The target is an NADPH-dependent FMN reductase from Bacillota, possibly just one domain of the protein. Its binding site combines strands, neighboring helices and loops. The binder is an 81-residue miniprotein.

Target sequence: MIFGSPTYMASVTAKMKSWLEGNAGKLKLAGKLGGAYATEQYIHGGAENAIQEMLVFMLVMGMMTYSGGSACGKPVIHLGPVGMSQDIESFKELFVTYGQRMGEQLLKIR

Starting binder: MSDDEEVVEFEASEDEFESSSEDLERLLELLETFENVIVHIIAADADSEEEAEVAVELAIRFISGLNKIDPDVIIIVRILR

The two are predicted to dock like this:
């Protein structure tokens, strides 16, 4: 499972929050691999907090969370990739890298 | 974008969105049946086409990266509007 959200007021959108509360528990996610990412309009926009909210939800569901983090090498990701909404071109390669790291992790655990 | 044309092998197109209860039943079935499925949930602002476009662009790049490692993975994308 992968969750992506815009950042509003340093949080996930109301729509993402509502979906997680009402729907995600019905999918039997325990033991599944999970990851999260966010977009933001400002470099200090709080996207890391939005990512953390989704990761905490995944931990509550008993999921295995994976960040594609700094020990995987460069480019460095911490909790999940962040994209700047007004300069998406500069972040496209980061999301390619995140997809590669996630694919490698998926192959390892199956 | 050339990666988009090369990655058009996932089972469902981006326009195959269903009602929430039927959609959840199908997602559950796919997750239980296949070990090689990724379900990708994306929130987008219903009032902003630009935000939806950004979400799609980033999803395409993630899928491209994933397919370089596992070209047989099934990827399901659902955009919450």
């Amino acid at each position: 499972m992968i969750f992506g959200s815009p950042t509003y007021m340093a949080s996930v959108t109301a729509k993402m929050k509502s979906w997680l509360e009402g729907n995600a528990g019905k999918l039997k996610l325990a033991g599944k691999l999970g990851g999260a990412y966010a977009t933001e309009q400002y470099i200090h926009g709080g996207a890391e907090n939005a990512i953390q909210e989704m990761l905490v939800f995944m931990l509550v569901m008993g999921m295995m969370t994976y960040s594609g983090g700094s020990a995987c090498g460069k480019p460095v990701i911490h909790l999940g990739p962040v994209g700047m909404s007004q300069d998406i071109e500069s972040f496209k390669e980061l999301f390619v890298t995140y997809g590669q790291r996630m694919g490698e992790q998926l192959l390892k655990i199956r | 974008m050339s990666d988009d044309e090369e990655v058009v092998e996932f089972e469902a197109s981006e326009d195959e969105f269903e009602s929430s209860s039927e959609d959840l039943e199908r997602l559950l079935e796919l997750l239980e049946t296949f070990e090689n499925v990724i379900v990708h949930i994306i929130a987008a602002d219903a009032d902003s086409e630009e935000e939806a476009e950004v979400a799609v662009e980033l999803a395409i790049r993630f899928i491209s990266g994933l397919n370089k490692i596992d070209p047989d993975v099934i990827i399901i994308v659902r955009i919450l509007r």

All structures and binding effects here are model predictions, so experiments could show something different. Each round mutates the binder and compares the result with the reference, the best design so far.

## Round 1: position 42

True or false: would changing isoleucine 42 to valine cost the binder some binding?

Prediction: False; binding is retained. Either residue, on the binder's second strand, only grazes the target's Gly4 and Tyr37, so the missing carbon probably matters little. The starting design remains the reference.

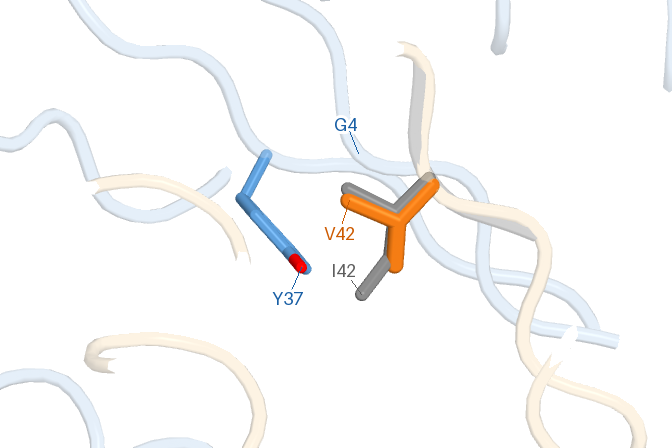
Isoleucine 42 to valine near the target's Gly4 and Tyr37, with the old side chain gray, the new one orange and target residues blue. The close-ups each come from a single predicted structure, whose polar contacts are dashed; the text counts only contacts that most of the models share.

## Round 2: positions 31, 39 and 81

Does affinity rise or fall with leucine 31 to alanine, valine 39 to leucine and arginine 81 to lysine?

Prediction: Neither; it is about the same. These positions keep their backbone hydrogen bonds to the target's Lys32, Ile2 and Lys15, respectively, which may explain their tolerance. The binder's Ile38 loses contact with the target's Leu106, while its second helix gains some packing. The reference stands.

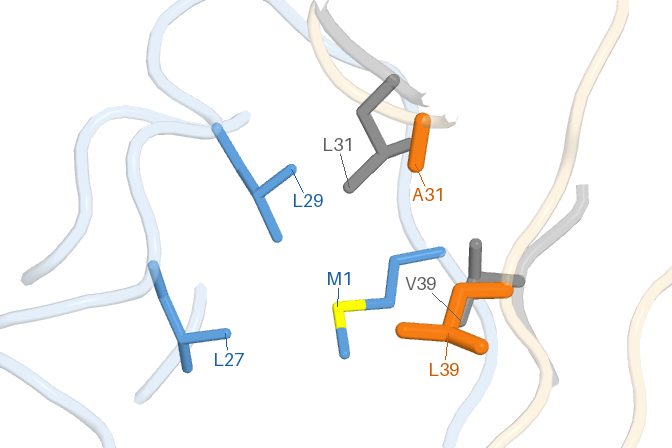
Valine 39 to leucine and leucine 31 to alanine, with the target's Met1, Leu27 and Leu29.

## Round 3: position 58

Is leucine 58 to glutamate likely to improve, impair or maintain binding?

Prediction: It likely impairs binding severely. Leu58, on the binder's second helix, rests against the target's Phe95, and the variant cannot be placed reliably on the target. Burying a charge beside an aromatic ring is the probable cost. Leucine stays.

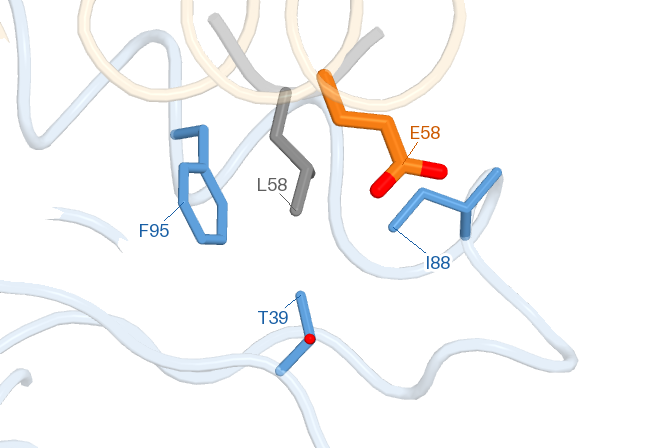
Leucine 58 to glutamate, laid onto the reference pose beside the target's Thr39, Ile88 and Phe95.

## Round 4: positions 35, 61 and 80

Does the binder bind better with glutamate 35 to serine, arginine 61 to glutamate and leucine 80 to valine?

Prediction: No, about the same. The binder's loop position 35 is peripheral either way. Its Glu61 removes a like-charge pairing with the target's Lys92 but gives up packing on Phe95 and Val96, so gain and loss may cancel. Its Val80 keeps the target's Trp19 but no longer reaches Lys15. None is kept.

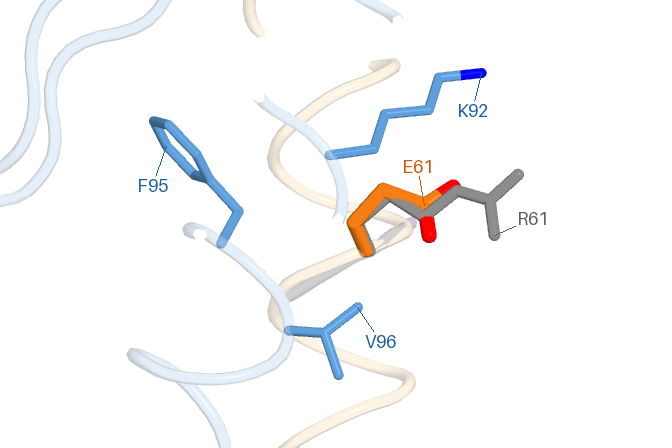
Arginine 61 to glutamate, with the target's Lys92, Phe95 and Val96.

## Round 5: positions 66 and 80

True or false: would leucine 66 to asparagine with leucine 80 to tyrosine weaken binding?

Prediction: True, binding weakens, and no dependable pose emerges. In the reference, the binder's Leu66 covers the target's Gly99, and its Leu80 lies against Lys15 and Trp19. A polar amide may suit the first spot poorly, or a large ring may crowd the second. Both mutations are dropped.

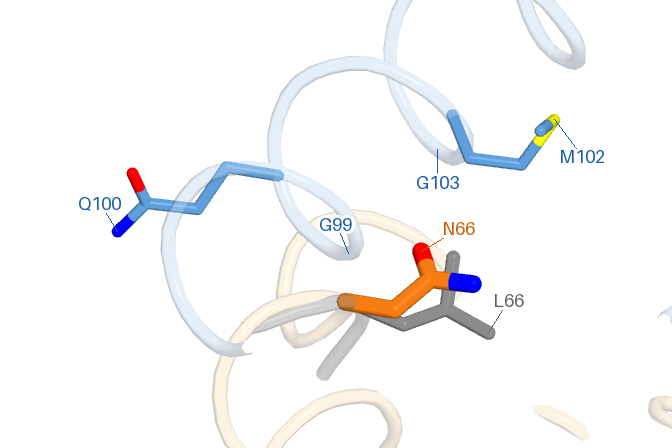
Leucine 66 to asparagine, with the target's Gly99, Gln100, Met102 and Gly103.

## Round 6: positions 24 and 43

Is affinity gained or lost with leucine 24 to isoleucine and alanine 43 to glycine?

Prediction: Neither; it holds roughly steady. Ile24, on the binder's first helix, adds the target's Trp19 and Lys26 to its contacts with Asn23 and Leu27. The binder's Gly43 keeps its backbone bond to the target's Gly4 and trades packing on Ser5 and Met16 for a hydrogen bond to Thr13. The reference is unchanged.

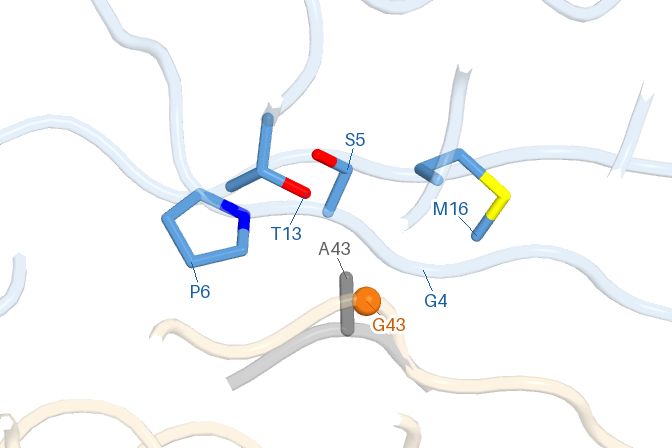
Alanine 43 to glycine, with the target's Gly4, Ser5, Pro6, Thr13 and Met16.

## Round 7: positions 51 and 65

Should glutamate 51 to aspartate with glycine 65 to valine improve, impair or maintain binding?

Prediction: The pair likely impairs it greatly, leaving no trustworthy pose. In the reference, the binder's Glu51 skims the target's Pro6 and Tyr8, and its Gly65 skims Val96, Gly99 and Gln100. Valine may not fit where the two helices meet, though neither mutation is tested alone. Both are discarded.

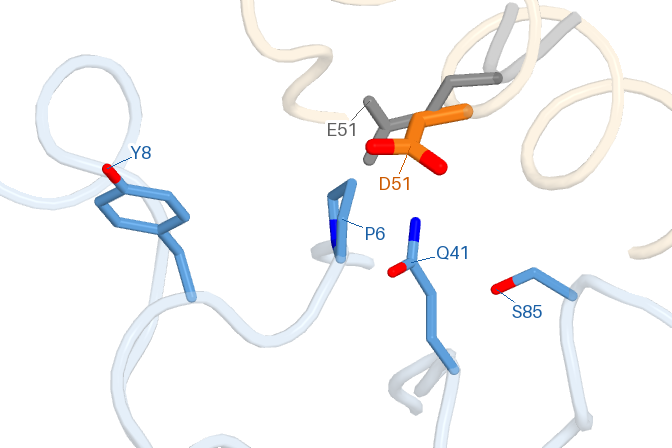
Glutamate 51 to aspartate, with the target's Pro6, Tyr8, Gln41 and Ser85.

## Round 8: position 39

Does valine 39 to isoleucine make the binder bind better?

Prediction: No, about the same. Like valine and leucine, the binder's Ile39 touches the target's Met1 and pairs its backbone with Ile2. Modest aliphatic side chains seem interchangeable here, and valine stays.

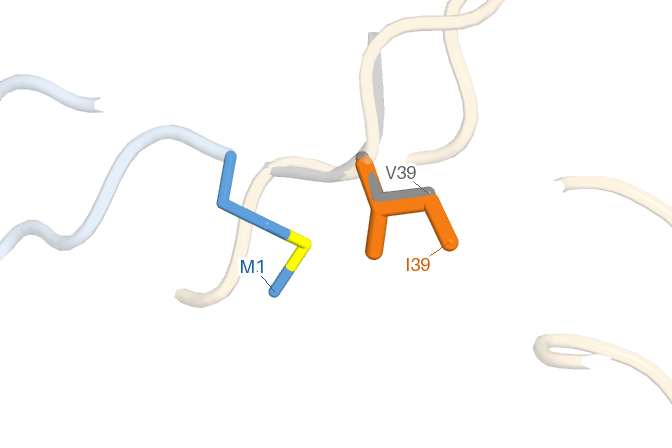
Valine 39 to isoleucine beside the target's Met1.

## Round 9: positions 28 and 69

True or false: would leucine 28 to phenylalanine with isoleucine 69 to lysine cost some binding?

Prediction: True, some binding is lost. The binder's Phe28 still meets the target's Leu27 and Lys28. Its Lys69 keeps the contacts with the target's Gln100, Gly103 and Glu104, and even forms a salt bridge with Glu104. Elsewhere, the binder's Leu31 loses its hydrogen bond to the target's Lys32, while other contacts appear. These changes give no clear explanation, and the pair is set aside.

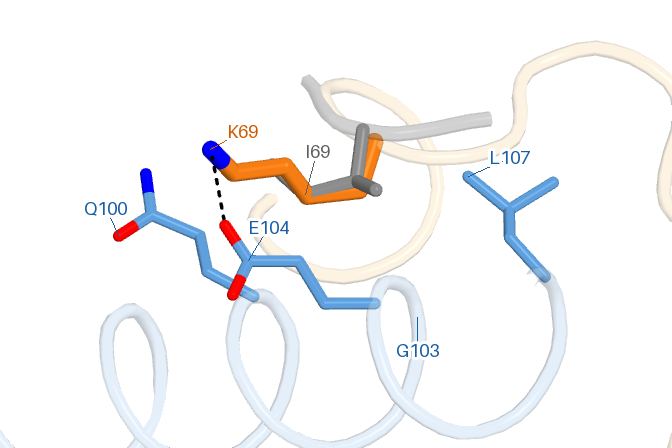
Isoleucine 69 to lysine, with the target's Gln100, Gly103, Glu104 and Leu107.

## Round 10: positions 31 and 81

Does a variant with leucine 31 to glutamine and arginine 81 to tryptophan gain or lose affinity?

Prediction: Neither; affinity is essentially unchanged. The binder's Gln31 loses the backbone bond to the target's Lys32 and only brushes Leu27 and Lys28, suggesting that bond is dispensable. Trp81, at the binder's tip, keeps its backbone bond to the target's Lys15. The starting design is still the reference.

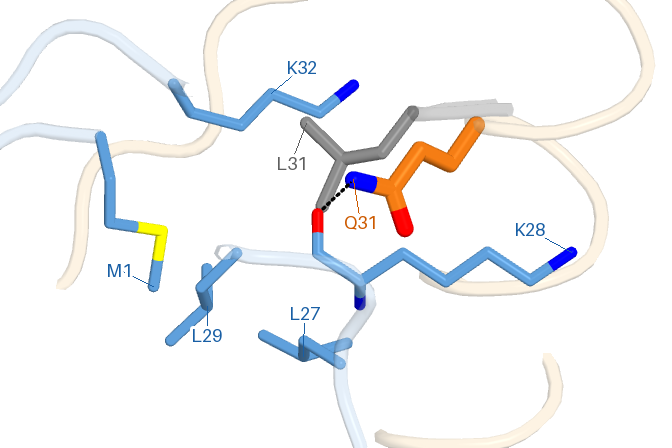
Leucine 31 to glutamine, with the target's Met1, Leu27, Lys28, Leu29 and Lys32.

## Round 11: positions 40, 54 and 58

Are histidine 40 to asparagine, valine 54 to glutamate and leucine 58 to isoleucine likely to improve, impair or maintain binding?

Prediction: Together they likely improve it. The binder's Asn40 keeps histidine's hydrogen bond to the target's Tyr37, though it stops packing on that ring. Its Glu54 reaches the target's Ser85 as well as Ile88. Its Ile58 touches the target's Tyr37 and Ile88 in addition to Phe95, plausibly filling a hydrophobic patch more fully. No single mutation can take the credit, and all three enter the new reference.

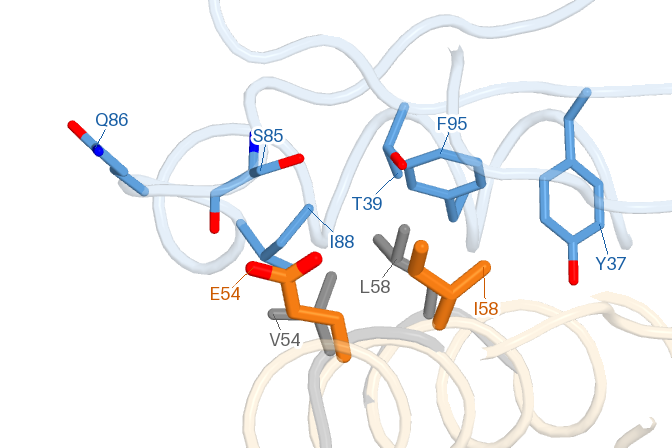
Leucine 58 to isoleucine and valine 54 to glutamate, with the target's Tyr37, Thr39, Ser85, Gln86, Ile88 and Phe95.

## Round 12: position 73

Does the binder bind better with valine 73 to phenylalanine?

Prediction: Yes, better. Val73, on the binder's third strand, makes no lasting contact, whereas phenylalanine reaches the target's Gly103, Leu106 and Leu107. Glycine leaves room on a helix surface, and a nonpolar ring probably suits this hollow edged by leucines. The binder's Lys68 also settles against the target's Val96 and Gln100. Phe73 joins the reference.

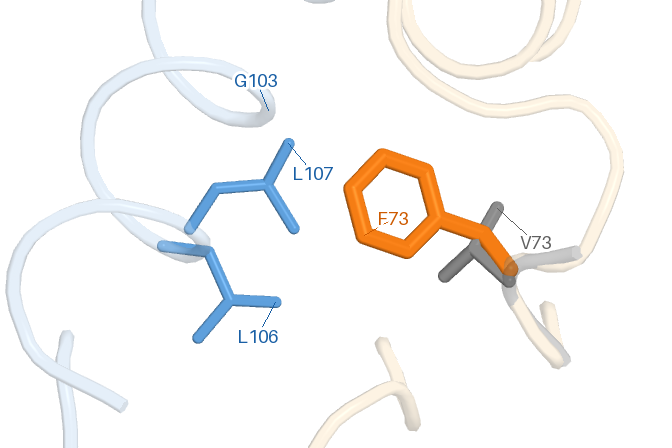
Valine 73 to phenylalanine, with the target's Gly103, Leu106 and Leu107.

## Round 13: position 69

True or false: would isoleucine 69 to valine weaken binding?

Prediction: False; binding holds. Both residues sit against the target's Gln100, Gly103, Glu104 and Leu107, so the smaller one appears sufficient. The reference keeps isoleucine.

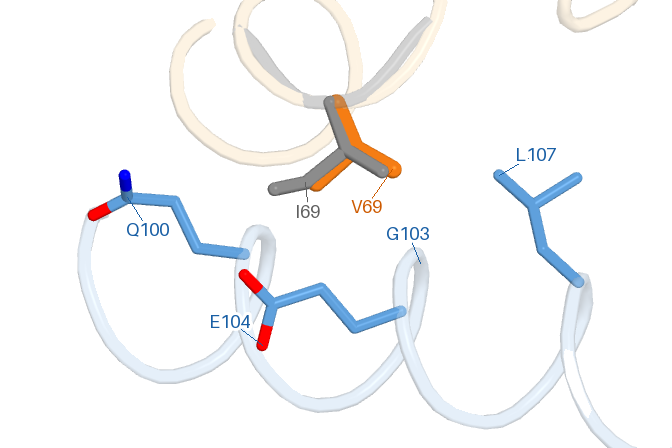
Isoleucine 69 to valine, with the target's Gln100, Gly103, Glu104 and Leu107.

## Round 14: positions 39 and 81

Does affinity rise or fall with valine 39 to tryptophan and arginine 81 to tryptophan?

Prediction: It falls sharply, and the binder's placement becomes uncertain. The binder's Trp81 is tolerated in round 10, so suspicion falls on its Trp39. That bulky ring may disrupt the backbone pairing with the target's Ile2, which smaller residues preserve. Neither mutation is kept.

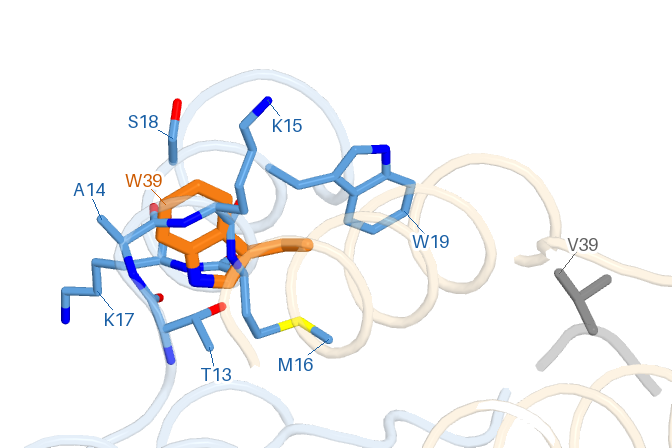
Valine 39 to tryptophan, laid onto the reference pose, with the target's Thr13 through Trp19.

## Round 15: position 73

Should phenylalanine 73 to histidine improve, impair or maintain binding?

Prediction: It likely impairs binding. The binder's His73 no longer holds contact with the target's Gly103, Leu106 and Leu107. Its Asn40 also loses hydrogen bonds to the target's Ile2 and Tyr37, and its Ser19 loses one to Trp19. With valine's result, this suggests the spot needs both reach and hydrophobicity. Phenylalanine stays.

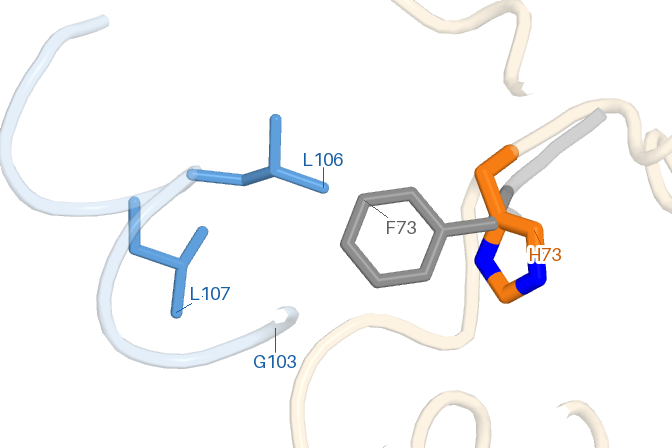
Phenylalanine 73 to histidine, with the target's Gly103, Leu106 and Leu107.

## Round 16: positions 55 and 69

Is binding better with alanine 55 to methionine and isoleucine 69 to valine?

Prediction: Yes, better. Ala55, on the binder's second helix, has no consistent contact, but the long, flexible methionine reaches the target's Gly4, Ser5 and Pro6. The binder's Asn40 and Ile42 also gain packing on the target's Tyr37. Val69 keeps isoleucine's contacts and makes little difference alone in round 13, so Met55 probably supplies the gain. Both pass into the reference.

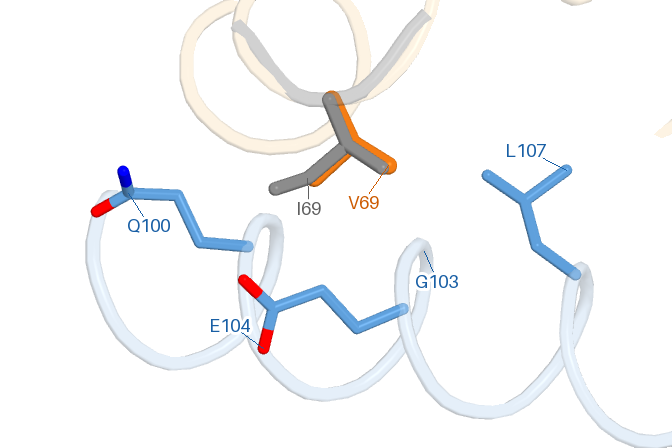
Isoleucine 69 to valine, with the target's Gln100, Gly103, Glu104 and Leu107.

## Round 17: position 44

True or false: would alanine 44 to proline cost the binder some binding?

Prediction: True, binding is reduced. The binder's Ala44 has no stable contact, and proline only grazes the target's Pro6 and Thr13. Nearby contacts rearrange, with the binder's Ile42 leaving the target's Tyr37. Proline's rigid backbone may distort the paired strand, and alanine stays.

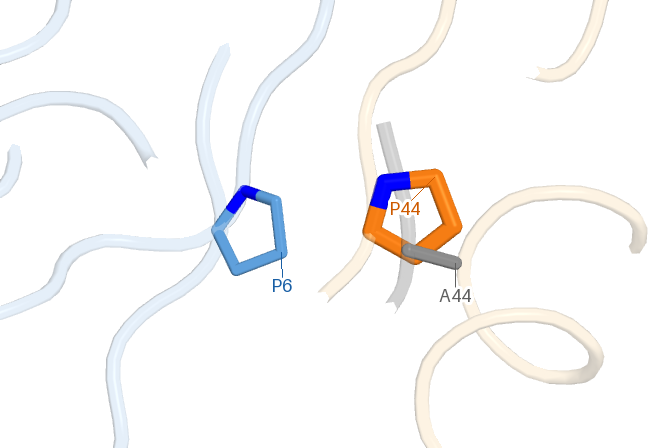
Alanine 44 to proline beside the target's Pro6.

## Round 18: positions 33 and 68

Is affinity gained or lost with threonine 33 to asparagine and lysine 68 to glutamate?

Prediction: Neither; it stays about level. Position 33, on the binder's first helix, stays clear of the target. The binder's Glu68 swaps packing on the target's Val96 and Gln100 for a hydrogen bond to Gln100, apparently an even trade. The reference stands.

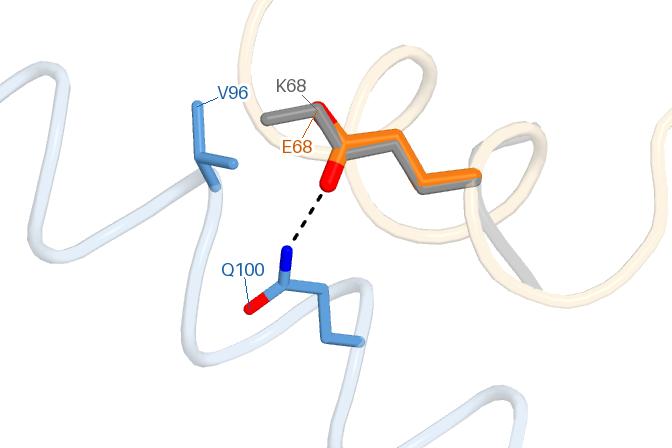
Lysine 68 to glutamate, with the target's Val96 and Gln100.

## Round 19: positions 38, 43 and 68

Are isoleucine 38 to valine, alanine 43 to glycine and lysine 68 to glutamate likely to improve, impair or maintain binding?

Prediction: They likely impair it. The binder's Val38 loosens its hold on the target's Leu106. Its Gly43 trades packing on the target's Thr13 and Met16 for a backbone bond to Thr13, and its Glu68 again swaps packing for a bond to Gln100. Similar changes are tolerated in rounds 2, 6 and 18, so small losses may be adding up. None is carried forward.

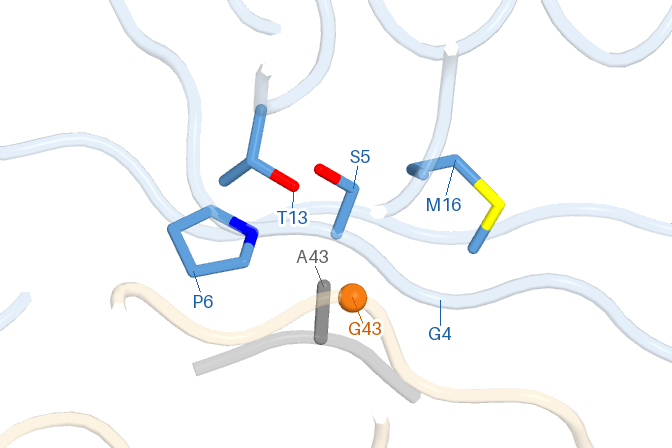
Alanine 43 to glycine, with the target's Gly4, Ser5, Pro6, Thr13 and Met16.

## The resulting design

The best design comes from round 16 and carries Asn40, Glu54, Met55, Ile58, Val69 and Phe73. It is predicted to bind far better than the starting binder, with a confidently modelled interface.

Final binder: MSDDEEVVEFEASEDEFESSSEDLERLLELLETFENVIVNIIAADADSEEEAEEMVEIAIRFISGLNKVDPDFIIIVRILR

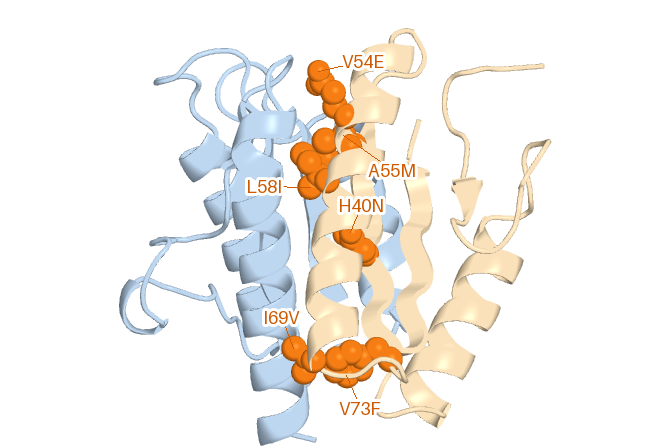
The final complex, with the target pale blue, the binder pale orange and side chains that differ from the start as orange spheres.

## What this target wants

The predictions favor a binder strand whose positions 39, 41 and 43 pair through the backbone with the target's Ile2 and Gly4. A modest aliphatic residue suits position 39, and a hydrogen-bonding one at 40 meets the target's Tyr37.

Around that strand, they favor nonpolar side chains long enough to reach the surface. The clearest cases are the binder's Phe73, against the target's Gly103, Leu106 and Leu107, and Met55, against Gly4 through Pro6. Binder position 58 suits leucine or isoleucine beside the target's Phe95, and 69 accepts isoleucine or valine. The binder's Phe62, never mutated, covers the target's Ile2, Tyr98, Gly99 and Met102, while its Glu54 hydrogen-bonds to Ser85 and Gln86.

The predictions disfavor glutamate at binder position 58, histidine at 73, proline at 44 and probably tryptophan at 39. Valine at 65, asparagine at 66, lysine at 69 and tyrosine at 80 warrant caution, although each appears only alongside another mutation.